User: The target is a nucleoside 2-deoxyribosyltransferase-like protein from Candidatus Saccharimonadia.

Target sequence: MRVISPDNRGLHEILPSVDLFLAGGITNCPDWQAEALALLSNQDITVANPRRKRALAFQGKGATHQIEWEYEYLKRARVVLFWFPKESLCPIALFELGKELESGSRVVIGVHPEYSRRFDVITQVRCYDPEFPVYDKLADVVVAAQLALNY

Starting binder: SREREALQRLLRLLQAALALARQAERREARGGSDGDAESSRFFSNQFKQIAYMLMRELGFSEEEAKRRLPEDMSRDEMRELARRLRALVDQ

Backbone model:
């Protein structure tokens, strides 16, 4: 498994595609991305992880770099995994979910039962597809991502 | 119980396969590529394999399970089968 992140100084070396993008909470929530990566460790895939090892204060060039990096790799991902943790609103992830569903991207969706806007997310997803699964547990959405990666 | 947990896992995989097939079908309807048609067929076959395993775990015979999985199964038939299997798992 290969993991790429915005911490890589090789932005000039943008990959043409990645297998999985880990979209969701980063600020003020547990490192669920590390948990997801551990569950995927036996897979021969490239994963784009937007969570940095060291948090940066959002400022001009650093914030622009992060936003541009996420924009590029959301376009290049075969599968986008969304996880909404209970600890954070994740406003950028809400924005991205709406965009990815309408653009026709292959997505898998998880929302913690105590996520503050859970009803909003579930209701919007049902408008998109009444039978579309939304998982309560990170492990279950990771399994759905593994299935999605089989093609 | 561990048996119930295994049934629930298979049910979640069944729902995921159906959703992925429907996403590919939606892209096809928007003038997608040949890859979208192939993707839709791939995940439809995944749905059938998972449905078969789930029915066998629920006690269906091989013959009974195969009868419920015809080769020309429509999306509506897949959705209905998924709903029926969910009801059996929830019992």
């Amino acid at each position: 498994m290969r993991v790429i992140s915005p911490d890589n100084r090789g932005l000039h070396e943008i990959l043409p595609s990645v297998d999985l993008f880990l979209a969701g909470g980063i600020t003020n929530c547990p490192d669920w991305q590390a948990e997801a990566l551990a569950l995927l460790s036996n897979q021969d895939i490239t994963v784009a992880n937007p969570r940095r090892k060291r948090a940066l204060a959002f400022q001009g060039k650093g914030a622009t770099h992060q936003i541009e990096w996420e924009y590029e790799y959301l376009k290049r991902a075969r599968v986008v995994l969304f996880w909404f943790p209970k600890e954070s609103l994740c406003p950028i992830a809400l924005f991205e979910l709406g965009k990815e569903l309408e653009s026709g991207s292959r997505v898998v969706i998880g929302v913690h039962p105590e996520y503050s806007r859970r009803f909003d997310v579930i209701t919007q997803v049902r408008c998109y597809d009444p039978e579309f699964p939304v998982y309560d547990k990170l492990a279950d959405v990771v399994v759905a991502a593994q299935l999605a990666l089989n093609y | 119980s561990r048996e119930r947990e295994a049934l629930q896992r298979l049910l979640r995989l069944l729902q995921a396969a159906l959703a992925l097939a429907r996403q590919a079908e939606r892209r096809e309807a928007r003038g997608g590529s040949d890859g979208d048609a192939e993707s839709s067929r791939f995940f439809s076959n995944q749905f059938k394999q998972i449905a078969y395993m789930l029915m066998r775990e629920l006690g269906f015979s091989e013959e009974e399970a195969k009868r419920r999985l015809p080769e020309d199964m429509s999306r509506d038939e897949m959705r209905e089968l998924a709903r029926r299997l969910r009801a059996l798992v929830d019992q």

Expert: Every structure and binding outcome here is a prediction, not a measurement.

User: What do A16L, F43L and R83M do?

Expert: Binder Ala16 (helix 1) grazes target Tyr135, Ala144 and Leu147, Phe43 (helix 2) rests against target Arg106, Ala148 and Tyr151, and Arg83 (helix 4) has no lasting contact. Predicted binding is far weaker, and no reliable complex emerges. Leucine may crowd position 16 or underfill position 43.

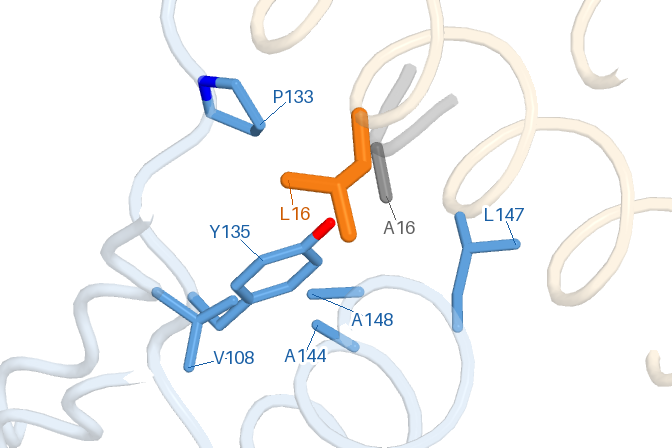
A16L near target Tyr135, Ala144 and Leu147, with the old side chain gray, the new orange and target residues blue. The close-ups each come from a single predicted structure, whose polar contacts are dashed; the description keeps to bonds found in a majority of the models.

User: And R12V, A19Q and Q49E?

Expert: In helix 1, Arg12 salt-bridges target Asp140 and meets Tyr135, while Ala19 touches target Phe132 and Pro133. Binder Gln49 makes no lasting contact. Computed binding goes up, making this the working design. Val12 trades the bridge for nonpolar contact with target Val143, and Gln19 hydrogen-bonds to the target's Val107 backbone. Either could help.

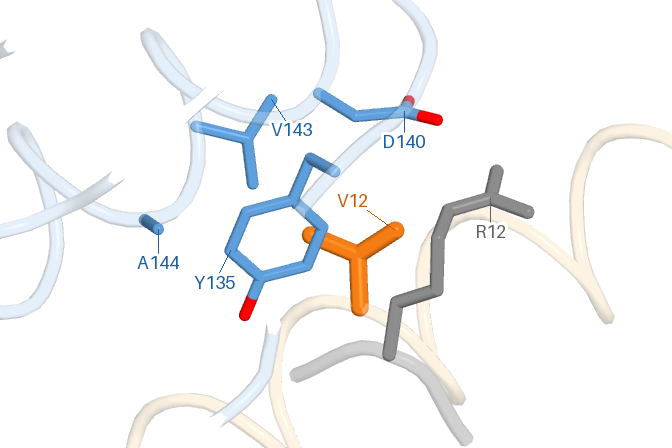
R12V beside target Tyr135, Asp140 and Val143.

User: What about Q23M alone?

Expert: Gln23, in helix 1, leans on target Phe132. The swap is predicted to be neutral and is not kept. Methionine also reaches target Arg106, apparently to little effect.

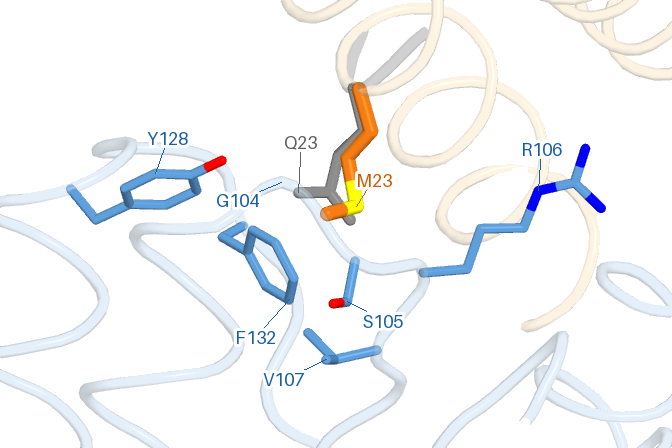
Q23M near target Arg106 and Phe132.

User: Suppose Q23M comes with Q19E and R26V?

Expert: Binder Gln19 bonds to target Val107, Gln23 touches Phe132, and Arg26 brushes Tyr128 and Asp129. This step scores far below the working design. Glu19 loses the bond and puts negative charge near target Asp129, while Val26 falls out of contact. Since Q23M alone is neutral, these two are the likelier causes.

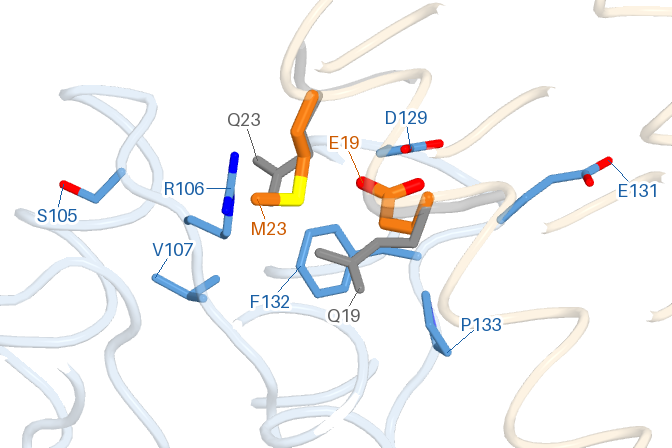
Q19E and Q23M near target Val107, Asp129 and Phe132.

User: How do A16V, R27L and G35W fare?

Expert: Binder Ala16 touches target Ala144 and bonds through its backbone to Tyr135. Arg27 bonds to the target's Gly104 backbone, and Gly35 (helix 2) skims Tyr151. Computed binding drops sharply. Both hydrogen bonds vanish, which may outweigh Trp35's new contact with target Arg106.

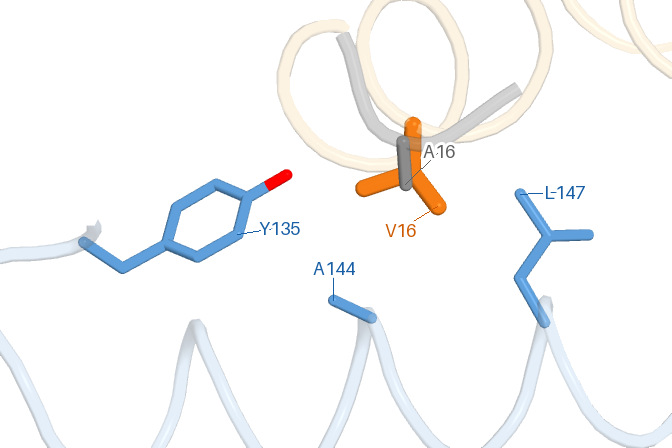
A16V beside target Tyr135, Ala144 and Leu147.

User: What about V12P, Q19A and S39A?

Expert: Binder Val12 lies against target Tyr135, Asp140 and Val143, Gln19 bonds to Val107, and Ser39 (helix 2) bonds to Arg106. The set is predicted to be strongly deleterious. Neither alanine keeps its predecessor's bond, and proline, which may distort helix 1, loses target Val143.

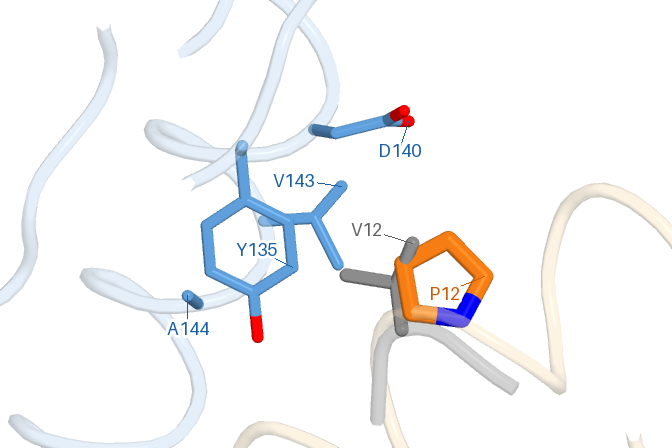
V12P near target Tyr135, Asp140 and Val143.

User: And R79V by itself?

Expert: Arg79, in helix 4, touches target Glu131. Predicted binding is stronger, so the swap joins the working design. Valine touches the same residue, and the contacts do not explain the gain.

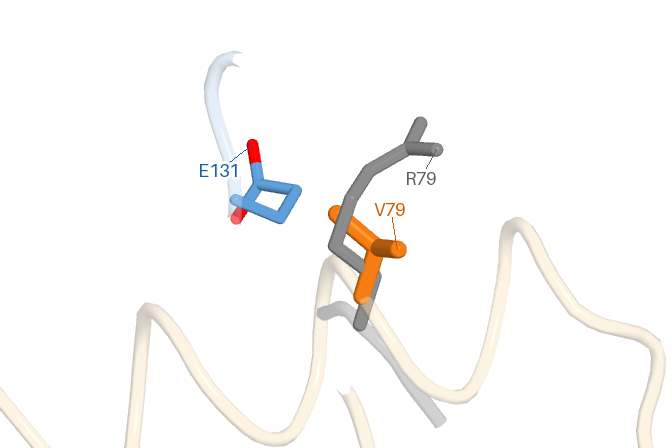
R79V beside target Glu131.

User: What happens with V12H, L20I and F42Y?

Expert: Binder Val12 touches target Tyr135, Asp140 and Val143, Leu20 meets Arg106, Leu147 and Ala148, and Phe42 (helix 2) covers Asn150 and Tyr151. Computed binding goes down. Tyr42 keeps its partners, but His12 loses target Val143 and Ile20 loses Leu147, suggesting a poorer nonpolar fit.

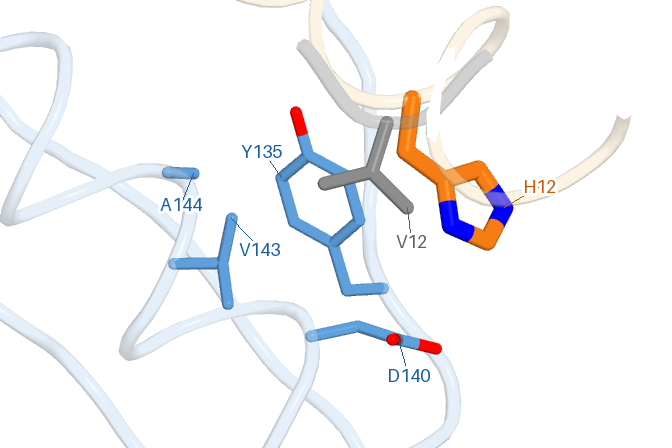
V12H near target Tyr135, Asp140 and Val143.

User: How about Q19N, R83L and R86H?

Expert: Binder Gln19 bonds to target Val107, Arg83 now salt-bridges Glu131, and Arg86 has no lasting partner. The step scores level with the working design and is set aside. The bond and bridge both go, but binder Gln23 picks up Val107 and Arg26 pairs with target Asp129, perhaps compensating.

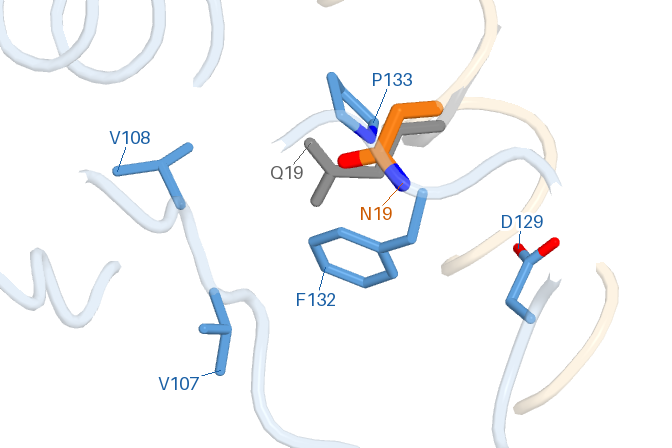
Q19N near target Val107, Phe132 and Pro133.

User: And V12S, Q19A and V79I?

Expert: Binder Val12 contacts target Tyr135, Asp140 and Val143, Gln19 bonds to Val107, and Val79 meets Glu131. Predicted binding is weaker. Ile79 keeps its contact, but Ser12 retains only a backbone bond to Tyr135 and Ala19 loses Val107. The smaller side chains probably leave gaps.

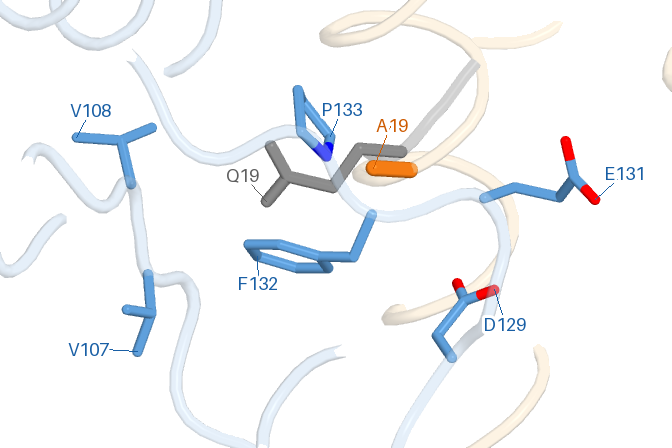
Q19A near target Val107, Phe132 and Pro133.

User: What do V12T, L13G and F42S do?

Expert: Binder Val12 and Leu13 share target Val143, Leu13 also covers Leu147, and Phe42 meets Asn150 and Tyr151. The result scores far below the working design. Thr12 preserves valine's contacts, but Gly13 hardly reaches the target and Ser42 loses Asn150. Lost hydrophobic bulk is a likely cause, and glycine may also loosen the helix.

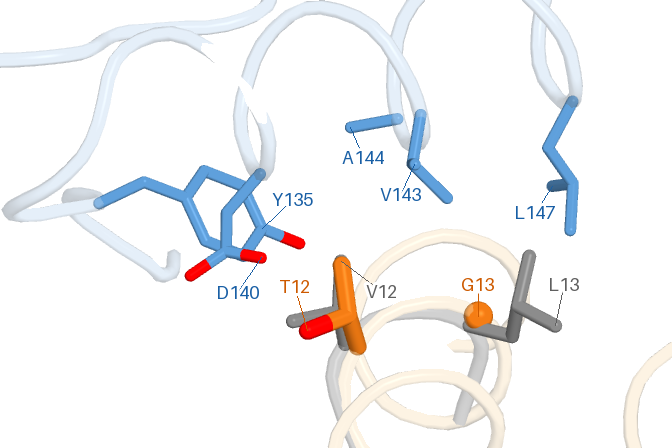
V12T and L13G facing target Val143 and Leu147.

User: What about R9V, R22D and V79R?

Expert: In helix 1, Arg9 touches target Val143 and Arg22 salt-bridges Asp129, while binder Val79 meets Glu131. Computed binding falls steeply. Val9 loses contact, and Asp22 probably repels target Asp129. V79R also undoes a swap predicted to help on its own.

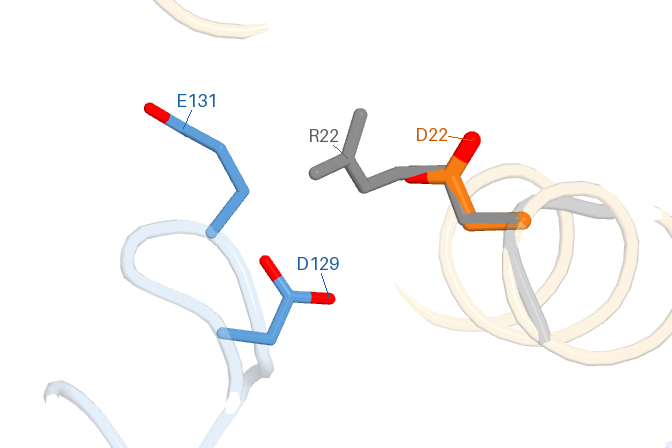
R22D near target Asp129 and Glu131.

User: And Q23F, R26N and R83N?

Expert: Binder Gln23 and Arg26 bond to the backbones of target Ser105 and Tyr128 respectively, and Arg83 pairs with Glu131. Predicted binding is much weaker. All these links disappear, as does binder Arg27's hold on target Gly104. Phe23 lies along that loop, but apparently cannot make up for them.

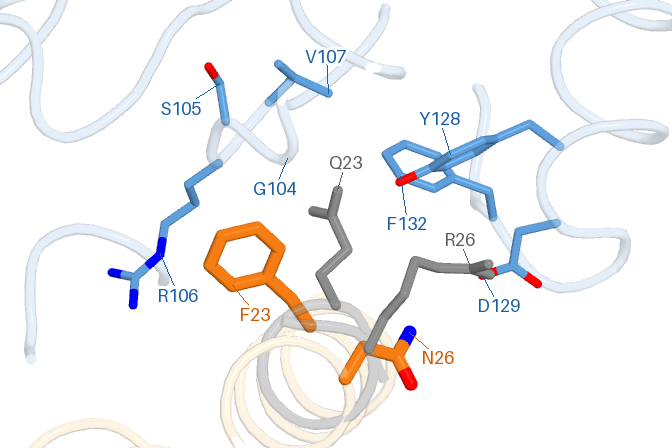
Q23F and R26N near target Gly104, Ser105 and Tyr128.

User: How do Q8H, L20M and S39E fare?

Expert: Binder Gln8 (helix 1) has no lasting partner, Leu20 meets target Arg106, Leu147 and Ala148, and Ser39 bonds to Arg106. The trio is predicted to be beneficial and enters the working design. His8 hydrogen-bonds to target Asp140, Glu39 salt-bridges Arg106, and Met20 keeps Arg106 and Ala148. The new polar pairings plausibly help, though none is tested alone.

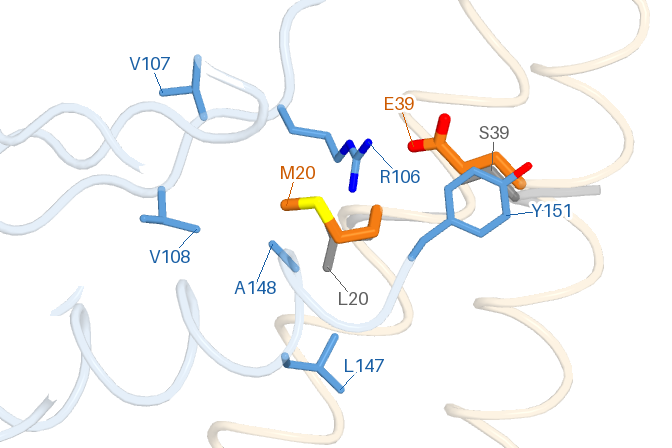
L20M and S39E near target Arg106, Ala148 and Tyr151.

User: What about A17E, R27L and E38Q?

Expert: Binder Ala17 touches target Leu147, Arg27 bonds to Gly104, and Glu38 rests against Tyr151. Computed binding goes far down. Leu27 and Gln38 lose contact, and Glu17 meets Tyr151 instead. Both steps containing R27L fare badly, hinting that arginine's bond matters despite the like charge of nearby target Arg106.

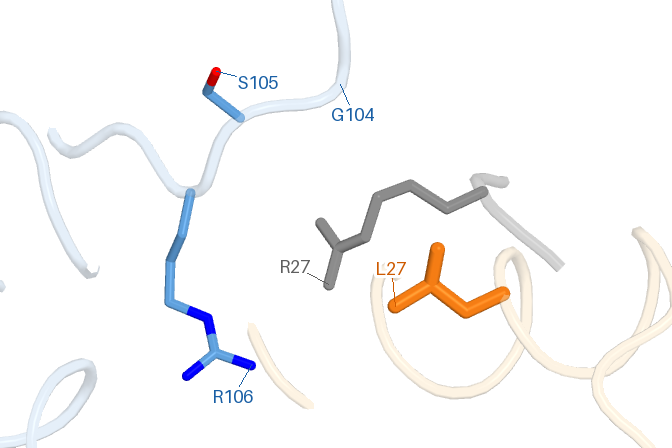
R27L near target Gly104 and Arg106.

User: And V12R, R22K and Q23F?

Expert: Binder Val12 nestles against target Tyr135, Asp140, Val143 and Ala144, Arg22 bridges to Asp129, and Gln23 now bonds to Tyr128. This step scores below the working design. Lys22 keeps the bridge, and Arg12 pairs with Asp140 but loses Val143 and Ala144. Phe23 spreads over the target's Gly104 loop without the Tyr128 bond. Those losses seem to outweigh the broader contact.

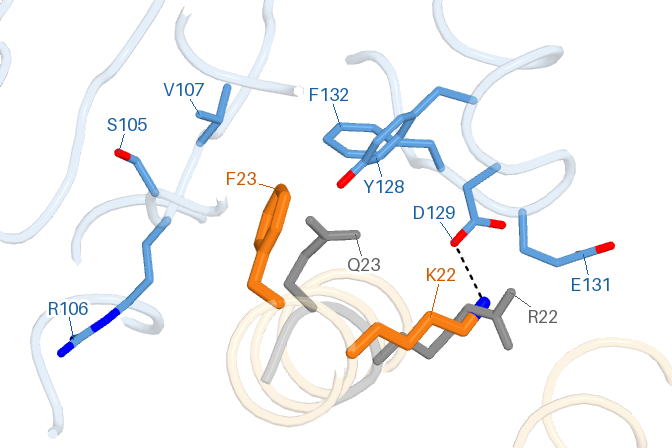
Q23F and R22K near target Ser105, Tyr128 and Asp129.

User: What does A16S do?

Expert: Binder Ala16 sits against target Ala144 and Leu147. Predicted binding is essentially unchanged, so alanine stays. Serine keeps both contacts and bonds to the Ala144 backbone. It is probably small enough to fit where leucine and valine may not.

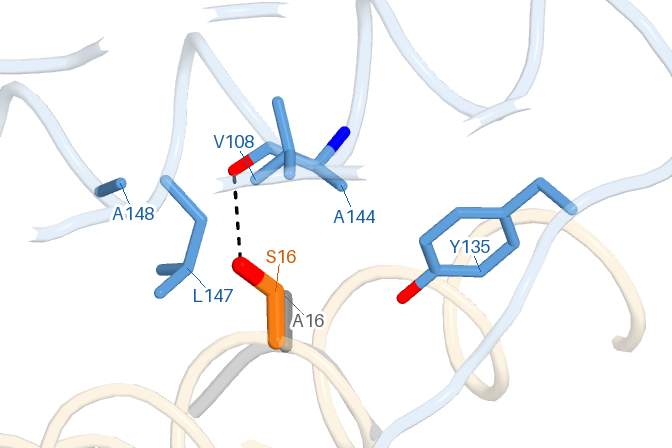
A16S beside target Ala144 and Leu147.

User: Which design comes out best, and what does this target want?

Expert: The best carries Q8H, R12V, A19Q, L20M, S39E, Q49E and R79V. Its predicted binding is far stronger than the start's, with a confidently modelled interface.

Final binder: SREREALHRLLVLLQAALQMARQAERREARGGSDGDAEESRFFSNQFKEIAYMLMRELGFSEEEAKRRLPEDMSRDEMVELARRLRALVDQ

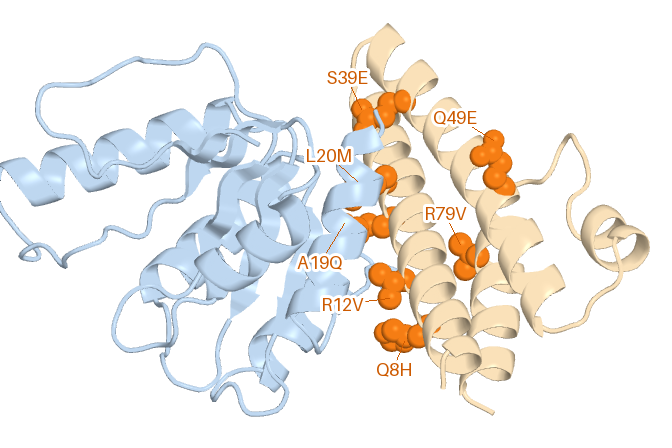
The final complex, with the target pale blue, the binder pale orange and side chains changed from the start as orange spheres.

The predictions favor a nonpolar face on binder helix 1 against target Val143, Ala144 and Leu147: valine at 12, leucine at 13 and small residues at 16 and 17. Further along, they favor Gln19 toward the target's Val107 backbone, positive charge at 22 opposite Asp129, and arginines at 26 and 27 reaching the Tyr128 and Gly104 backbones. Position 23 accepts glutamine or methionine.

In helix 2, they favor aromatic residues at 42 and 43 around target Tyr151, and Glu39 opposite Arg106. Binder His8 facing target Asp140 and Val79 beside Glu131 complete the pattern.

They disfavor acids near target Asp129, proline or glycine in helix 1's contact face, bulk at 16 and phenylalanine at 23. Most of these preferences are inferred from combined swaps, and only R79V gives a predicted gain in isolation.